# Side-chain changes in a minibinder against a sugar phosphotransferase

The binder covered a surface of a Bacillota protein-Npi-phosphohistidine-sugar phosphotransferase made of a helical face and neighbouring loops, with both nonpolar and charged side chains. The starting design was a three-helix minibinder of 67 residues.

Target sequence: MGQLVRTELMDLNLKATDRTSVIRELTQLLDKEGCLFSQDGFLQDVFKREETGNTAVGFGVAIPHGKSPAVKEAAVVFGRSEAGIDWEAFDGSPVHTVFLLAVPDQQASNEHLKILAMLSRALINEEFRQELSEAKTKAEILGILEKVTQ

Starting binder sequence: MTKKELLQELFELYAVFGDKVSPEFVEAFKALIRGEDEKFSKEEYLRILREFRRDHPEEVEEVIPNQ

Co-folded model of the target and the binder:
């Protein structure tokens, strides 16, 4: 059974304050959990995707992602920053919540799009964002995210 | 269609298909999310959405519910 979201893939106190460093920091969790064949390969693909269009549109949220042969199993990494991250979001606000999505490069090319659709439908909801911002533990965040992924 | 509904649809399409959207789509989305309501009319938002769905009908139907 796929465990797309896990407490081991959460960082509630991101130390990095810029886009590139945050993506590197979160990618270390994927590597530690054995989700990647290559950390550098995944990073290259995430940065390539980010260059084609900013994944921080607003509401303090960014959803960097990569479909990559360097990914062993699909995963969503959750990051929270109290200080805020400069991501040049469309609404000009700093990013406080990051969802880094890793997806294997397979023939079923639409899996990552469905995950993105599911996340975006949840994230546009102000009540959902408020619930996430108020959660204090990884277990609470897991419970919130599992409602979306079921 | 309300402003909230437009924002929701533009956000979802951009999040999923951000590498396929036109520059006009991006500028309209930016204007909406920034609250720059006078840059694009409601009719222009609807045209942008209609053109995107027309240009990508199978991909949108499969990934984004059409209800």
């Amino acid at each position: 059974m796929g465990q797309l979201v896990r407490t081991e893939l959460m960082d509630l106190n991101l130390k990095a304050t810029d886009r590139t460093s945050v993506i590197r920091e979160l990618t270390q969790l994927l590597d530690k959990e054995g989700c990647l064949f290559s950390q550098d390969g995944f990073l290259q693909d995430v940065f390539k995707r980010e260059e084609t269009g900013n994944t921080a549109v607003g509401f303090g949220v960014a959803i960097p992602h990569g479909k990559s042969p360097a990914v062993k199993e699909a995963a969503v990494v959750f990051g929270r920053s109290e200080a805020g991250i400069d991501w040049e979001a469309f609404d000009g606000s700093p990013v406080h919540t990051v969802f880094l999505l890793a997806v294997p490069d397979q023939q079923a090319s639409n899996e990552h799009l469905k995950i993105l659709a599911m996340l975006s439908r949840a994230l546009i909801n102000e009540e959902f964002r408020q619930e996430l911002s108020e959660a204090k533990t990884k277990a609470e965040i897991l419970g919130i995210l599992e409602k979306v992924t079921q | 269609m309300t402003k909230k509904e437009l924002l929701q649809e533009l956000f979802e399409l951009y999040a999923v298909f951000g590498d396929k959207v036109s520059p006009e789509f991006v500028e309209a989305f930016k204007a909406l999310i920034r609250g720059e309501d006078e840059k694009f009319s409601k009719e222009e938002y609807l045209r942008i959405l209609r053109e995107f769905r027309r240009d990508h009908p199978e991909e949108v139907e499969e990934v984004i519910p059409n209800q």

All structures and binding outcomes here were computed, and none was measured. Each round altered the working design, meaning the best binder up to that point.

## Round 1: F29W

F29W, in the binder's second helix, left predicted binding about as it was. Phe29 had rested against target Val57 and Phe90, whereas tryptophan kept only Phe90. New contacts elsewhere, including binder Asp19 with target Arg49, may have compensated. The change was not kept.

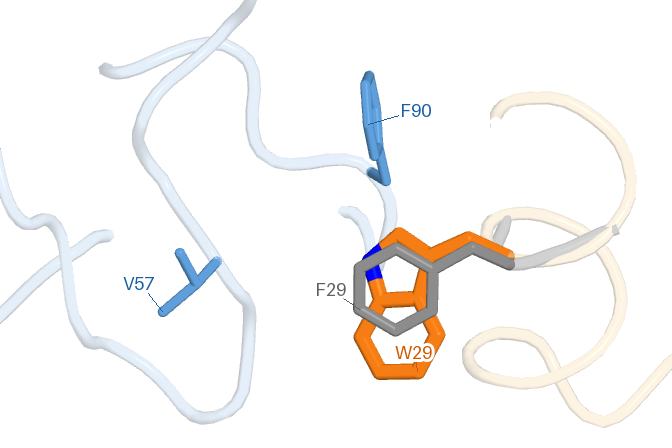
F29W beside target Val57 and Phe90, with the old side chain in gray, the new one in orange and target residues in blue. These views use one predicted model apiece and draw its polar contacts as dashes; some don't hold up in repeat predictions, and the text doesn't count them.

## Round 2: L7I

For L7I, in the first helix, predicted binding moved in no clear direction. Leucine had packed against target Phe59 and Ile124, which isoleucine only grazed, suggesting that this packing contributed little. Leu7 was retained.

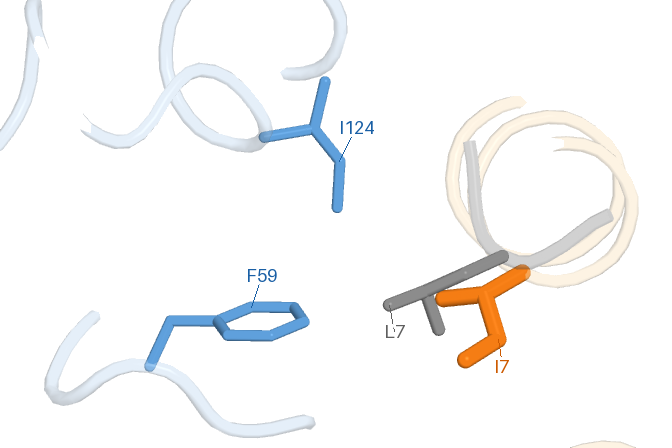
L7I with target Phe59 and Ile124.

## Round 3: V16H

With V16H, predicted binding went down. Val16, in the first helix, had fitted against target Leu113, Leu116 and Ala117, while histidine held only Leu113. A larger, polar ring probably suited this nonpolar patch poorly, and the change was dropped.

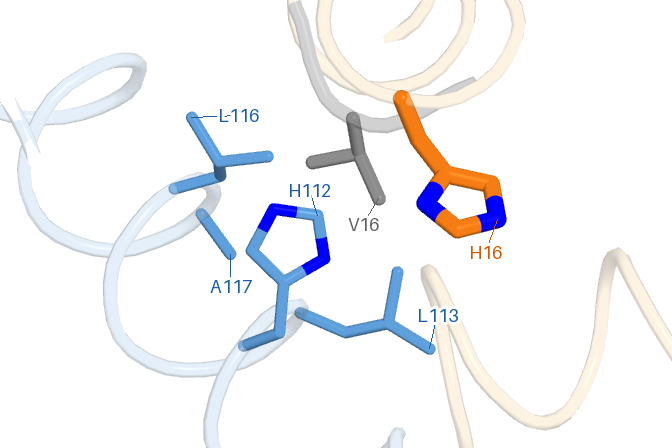
V16H with target His112, Leu113, Leu116 and Ala117.

## Round 4: R34F

Where R34F was made, modelled affinity slipped. Arg34, in the second helix, had formed a hydrogen bond to the backbone of target Phe90. Phenylalanine lay against target Phe90 and Asp91 but could not donate that bond, and the packing apparently did not make up for it. Arginine stayed.

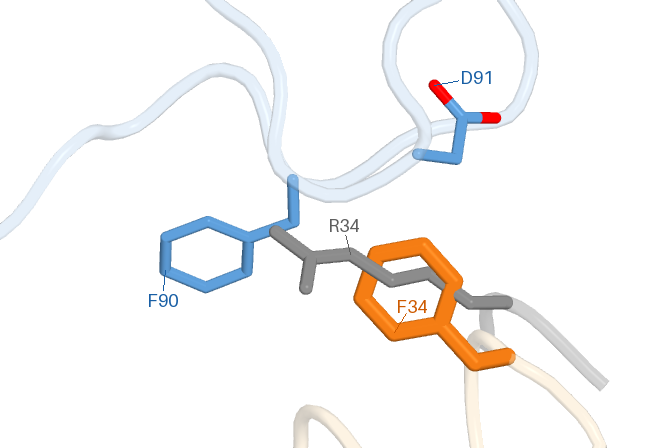
R34F with target Phe90 and Asp91.

## Round 5: R34W

R34W was a large setback for predicted binding. It replaced the same hydrogen-bonding arginine with a still bulkier ring, and the binder could no longer be placed reliably. Poor accommodation beside the target loop was plausible, but there were no dependable contacts to confirm it. The variant was discarded.

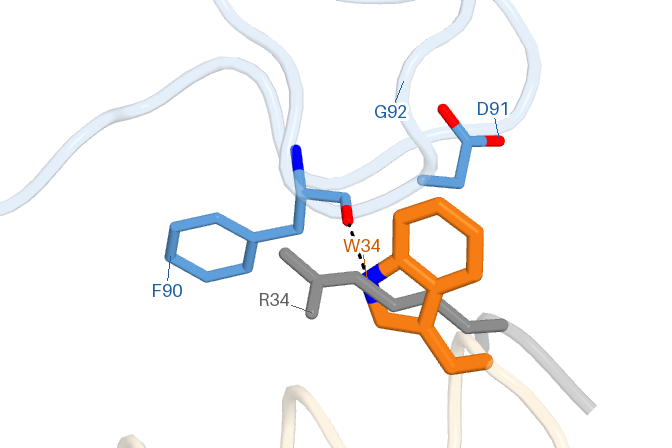
R34W with target Phe90, Asp91 and Gly92.

## Round 6: E12Q, Y14F and R34S

Together, E12Q, Y14F and R34S weakened predicted binding. In the binder's first helix, Gln12 exchanged a salt bridge with target Arg121 for a hydrogen bond to the target's Ala117 backbone. Phe14 still packed against target Val57 and Phe90 but, lacking the hydroxyl, lost the hydrogen bond to the target's Asn54 backbone. Ser34 scarcely reached target Phe90. No single loss could be blamed, and none of the changes was kept.

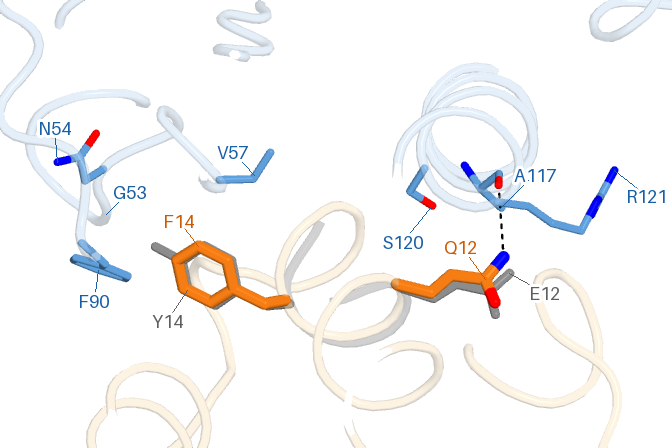
Y14F and E12Q with target Asn54, Val57, Phe90, Ala117 and Arg121.

## Round 7: E62A

For E62A, in the third helix, the prediction showed little movement. Glu62 had made a hydrogen bond to target Asn110, whereas alanine only brushed that residue and target Lys114. The bond thus appeared dispensable, although the working design kept glutamate.

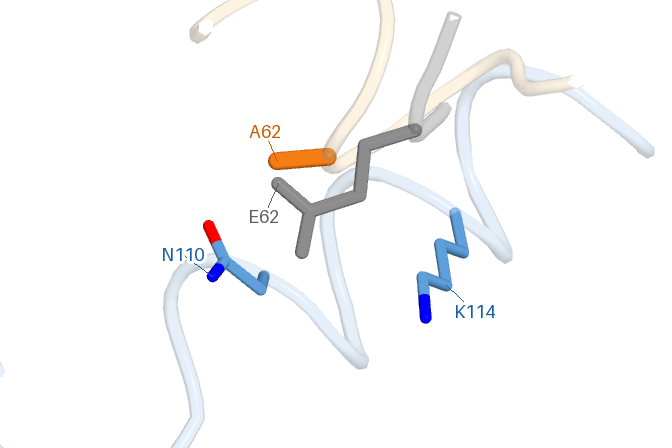
E62A with target Asn110 and Lys114.

## Round 8: E62Q

With E62Q, predicted binding stayed put. The neutral amide preserved the hydrogen bond to target Asn110. As with alanine, the result suggested that a charge here mattered little, and Glu62 remained.

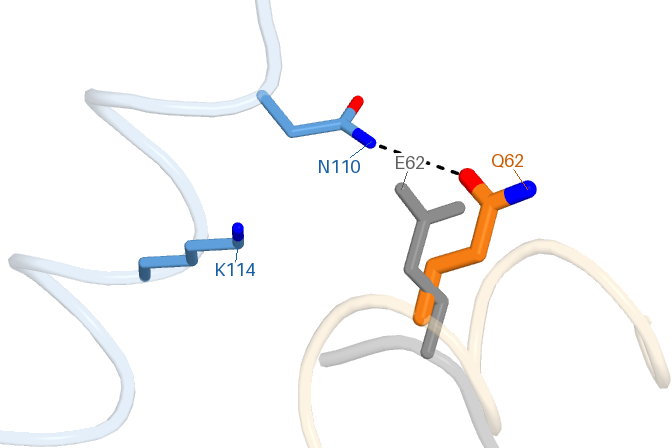
E62Q with target Asn110 and Lys114.

## Round 9: F11W and A15P

Where F11W and A15P were combined, computed affinity fell. Binder Phe11 had sat among target Val57, Ser120, Leu123 and Ile124. Tryptophan kept these, added target Gly58 and Phe59, and donated a hydrogen bond to the target's Ser120 backbone. Pro15 pressed against Ser120, which alanine had only skimmed. The richer contacts did not explain the decline, though proline may have strained the first helix. Both changes were dropped.

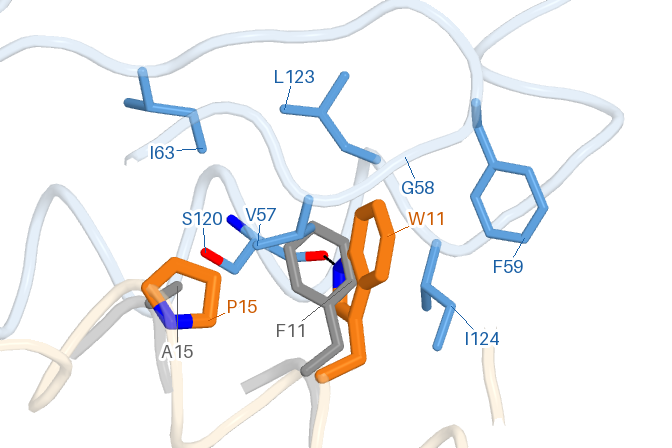
F11W and A15P with target Val57, Gly58, Phe59, Ser120, Leu123 and Ile124.

## Round 10: E12R, F17I and R34E

Introduced together, E12R, F17I and R34E were a severe setback for predicted binding, and left no trustworthy arrangement of the complex. Binder Arg12 put a positive charge where glutamate had paired with target Arg121. Binder Glu34 could not donate arginine's hydrogen bond and brought a negative charge near target Asp91. Phe17 had made only marginal contact with target Leu113. Charge repulsion was a possible cause, and the set was rejected.

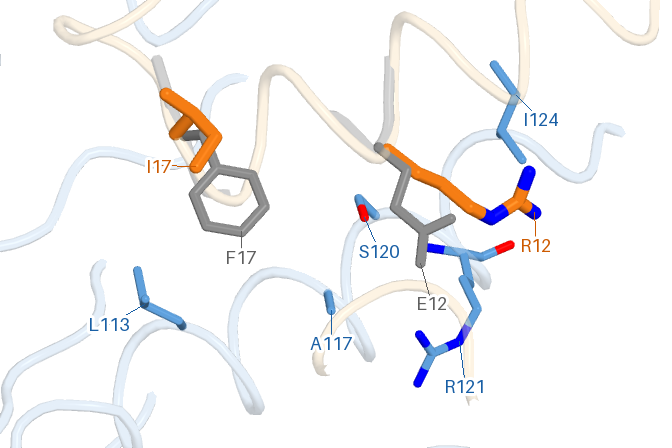
E12R and F17I, laid onto the earlier design's pose, with target Leu113, Ala117 and Arg121.

## Round 11: Q8E

Q8E, in the first helix, strengthened predicted binding. Glutamate packed against target Ile124, as glutamine had. Elsewhere, binder Asp19 met target Arg49, while binder Leu7 and Ile33 lost some packing. These shifts did not clearly explain the gain, although an acid might suit a helix bearing target Arg121. The variant became the working design.

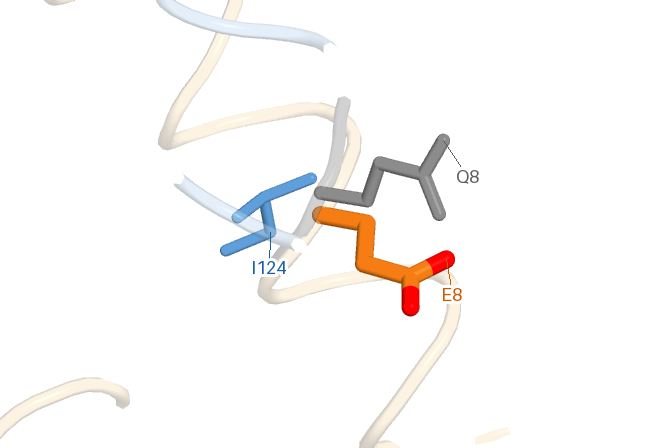
Q8E with target Ile124.

## Round 12: F11H and K30F

For F11H with K30F, predicted binding moved sharply downward, and the binder's position became uncertain. Histidine put a polar ring among target Val57, Phe59, Leu123 and Ile124, while Phe30 replaced a lysine that had lain against target Phe90. Disruption of the nonpolar cluster seemed likely, but the effects were not separated. Neither change was retained.

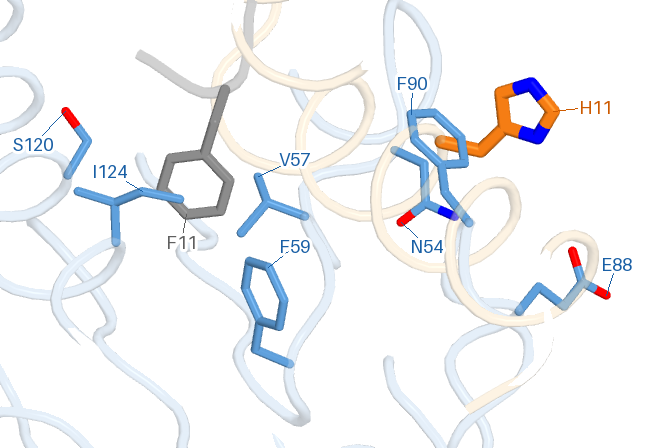
F11H, laid onto the earlier design's pose, with target Val57, Phe59, Ser120 and Ile124.

## Round 13: L7D, F11R and Y14L

With L7D, F11R and Y14L, predicted binding dropped steeply, and no reliable complex emerged. Binder Asp7 and Arg11 introduced charges on a face that had met nonpolar target residues such as Phe59. Leu14 removed both the ring that lay against target Phe90 and the hydroxyl bonded to target Asn54. Any of these could have contributed, and all were discarded.

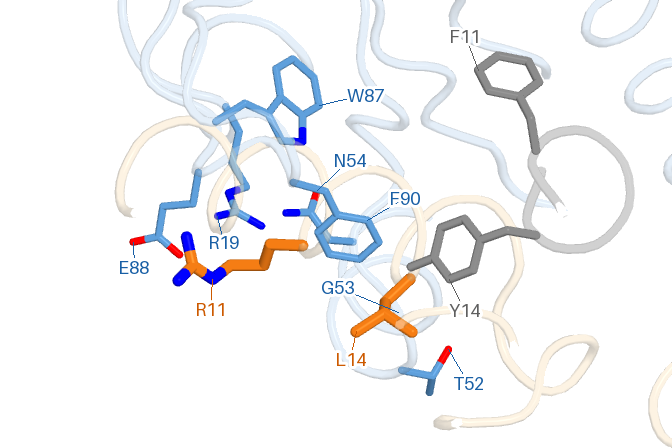
F11R and Y14L, laid onto the earlier design's pose, with target Gly53, Asn54 and Phe90.

## Round 14: F17M

Where F17M was made, modelled affinity declined. Binder Phe17 had only grazed target Leu113, and methionine made no persistent contact. Binder Phe11 also lost target Leu123, hinting that the ring at position 17 helped to seat the first helix. Phenylalanine stayed.

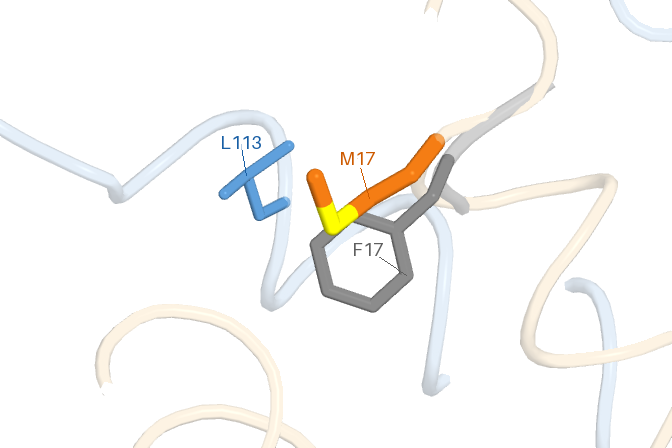
F17M with target Leu113.

## Round 15: F29Y and K42D

Introduced as a pair, F29Y and K42D improved predicted binding. Binder Tyr29 kept the packing against target Phe90 and added a hydrogen bond to the backbone of target Val57. Position 42, in the third helix, had no lasting target contact before or after. The new bond offered a plausible explanation, although the charge reversal might also have helped. Both changes were carried forward.

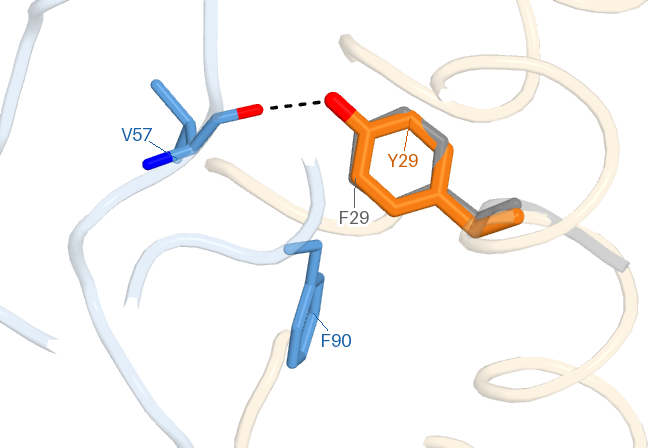
F29Y with target Val57 and Phe90.

## Round 16: E12Q and I64F

E12Q and I64F together strengthened predicted binding. Binder Gln12 gave up the salt bridge to target Arg121 and settled against target Ser120. In the loop after the third helix, Phe64 packed against target Ala117, which isoleucine had hardly reached, and binder Phe17 closed onto target Leu113. Added nonpolar contact may have outweighed the lost charge pair. Both changes joined the working design.

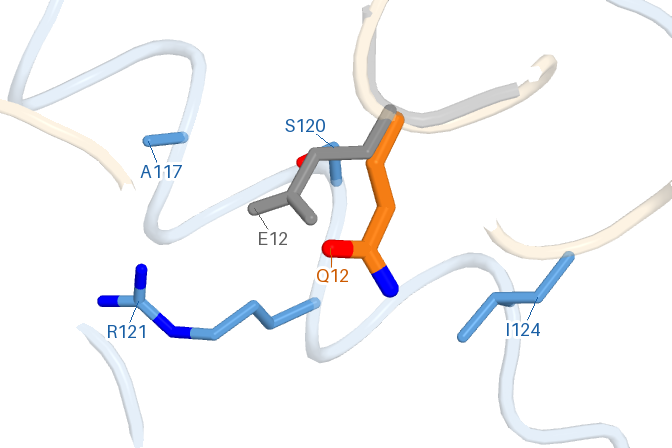
E12Q with target Ala117, Ser120, Arg121 and Ile124.

## Round 17: V16A, I33L and P57K

For V16A, I33L and P57K, the predicted direction was upward. Binder Ala16 only skimmed target Leu113, Leu116 and Ala117. Leu33, in the second helix, kept target Gly58 and Phe90 but released Phe59 and Asp91. Binder position 57, in the third helix, still made no steady contact.

Meanwhile, binder Leu7, Ala15 and Val63 gained packing against target Phe59, Val57 and Ala117, respectively. A smaller residue at position 16 may have let the helices settle, but no change was tested alone. All three were kept.

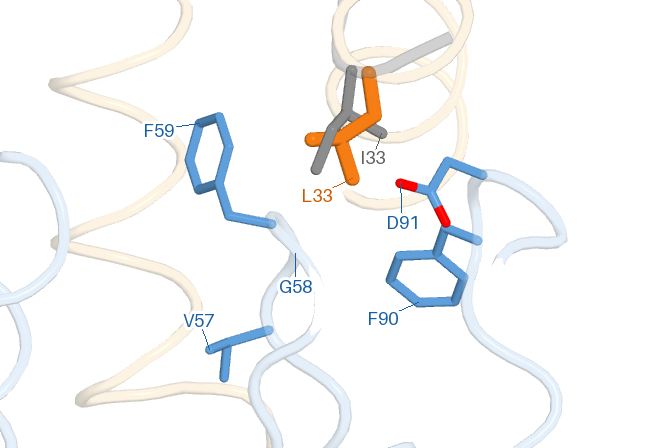
I33L with target Val57, Gly58, Phe59, Phe90 and Asp91.

## The final design

The round 17 variant was the best overall, with far better predicted binding than the start and a confidently modelled interface. It carried Q8E, E12Q, V16A, F29Y, I33L, K42D, P57K and I64F.

Final binder sequence: MTKKELLEELFQLYAAFGDKVSPEFVEAYKALLRGEDEKFSDEEYLRILREFRRDHKEEVEEVFPNQ

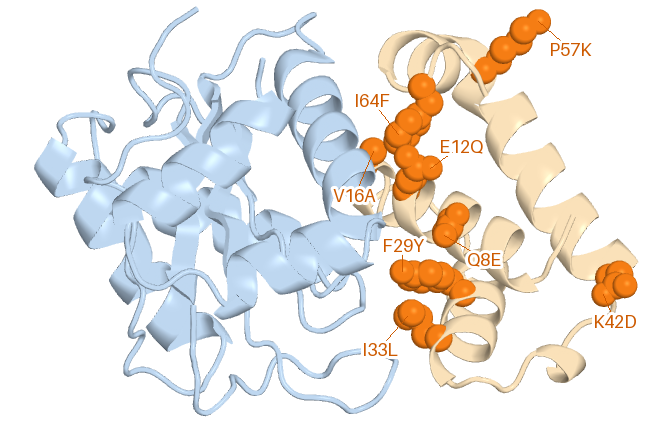
The final complex, with the target in pale blue, the binder in pale orange and side chains that differ from the start as orange spheres.

## What the target wants from a binder

The predictions favored nonpolar packing flanked by hydrogen bonds to the backbone of the target's loops. Binder Phe11 occupied the patch formed by target Val57, Phe59, Leu123 and Ile124. Binder Tyr14, Tyr29 and Arg34 bonded to target Asn54, Val57 and Phe90, respectively, and both tyrosines joined binder Leu33 against target Phe90.

Along the target's helical face, the favored design had glutamate at binder position 8, a small nonpolar residue at 16, and phenylalanine at 17 and 64. Of the changes kept, only Q8E was tested alone. The salt bridge from position 12 appeared dispensable, and position 62 tolerated neutral replacements.

The predictions argued against histidine at binder position 16, methionine at 17 and aromatic rings at 34. Evidence from combined changes also discouraged polar or charged residues at 11, replacing Tyr14, proline at 15, and charge reversals at 12 and 34.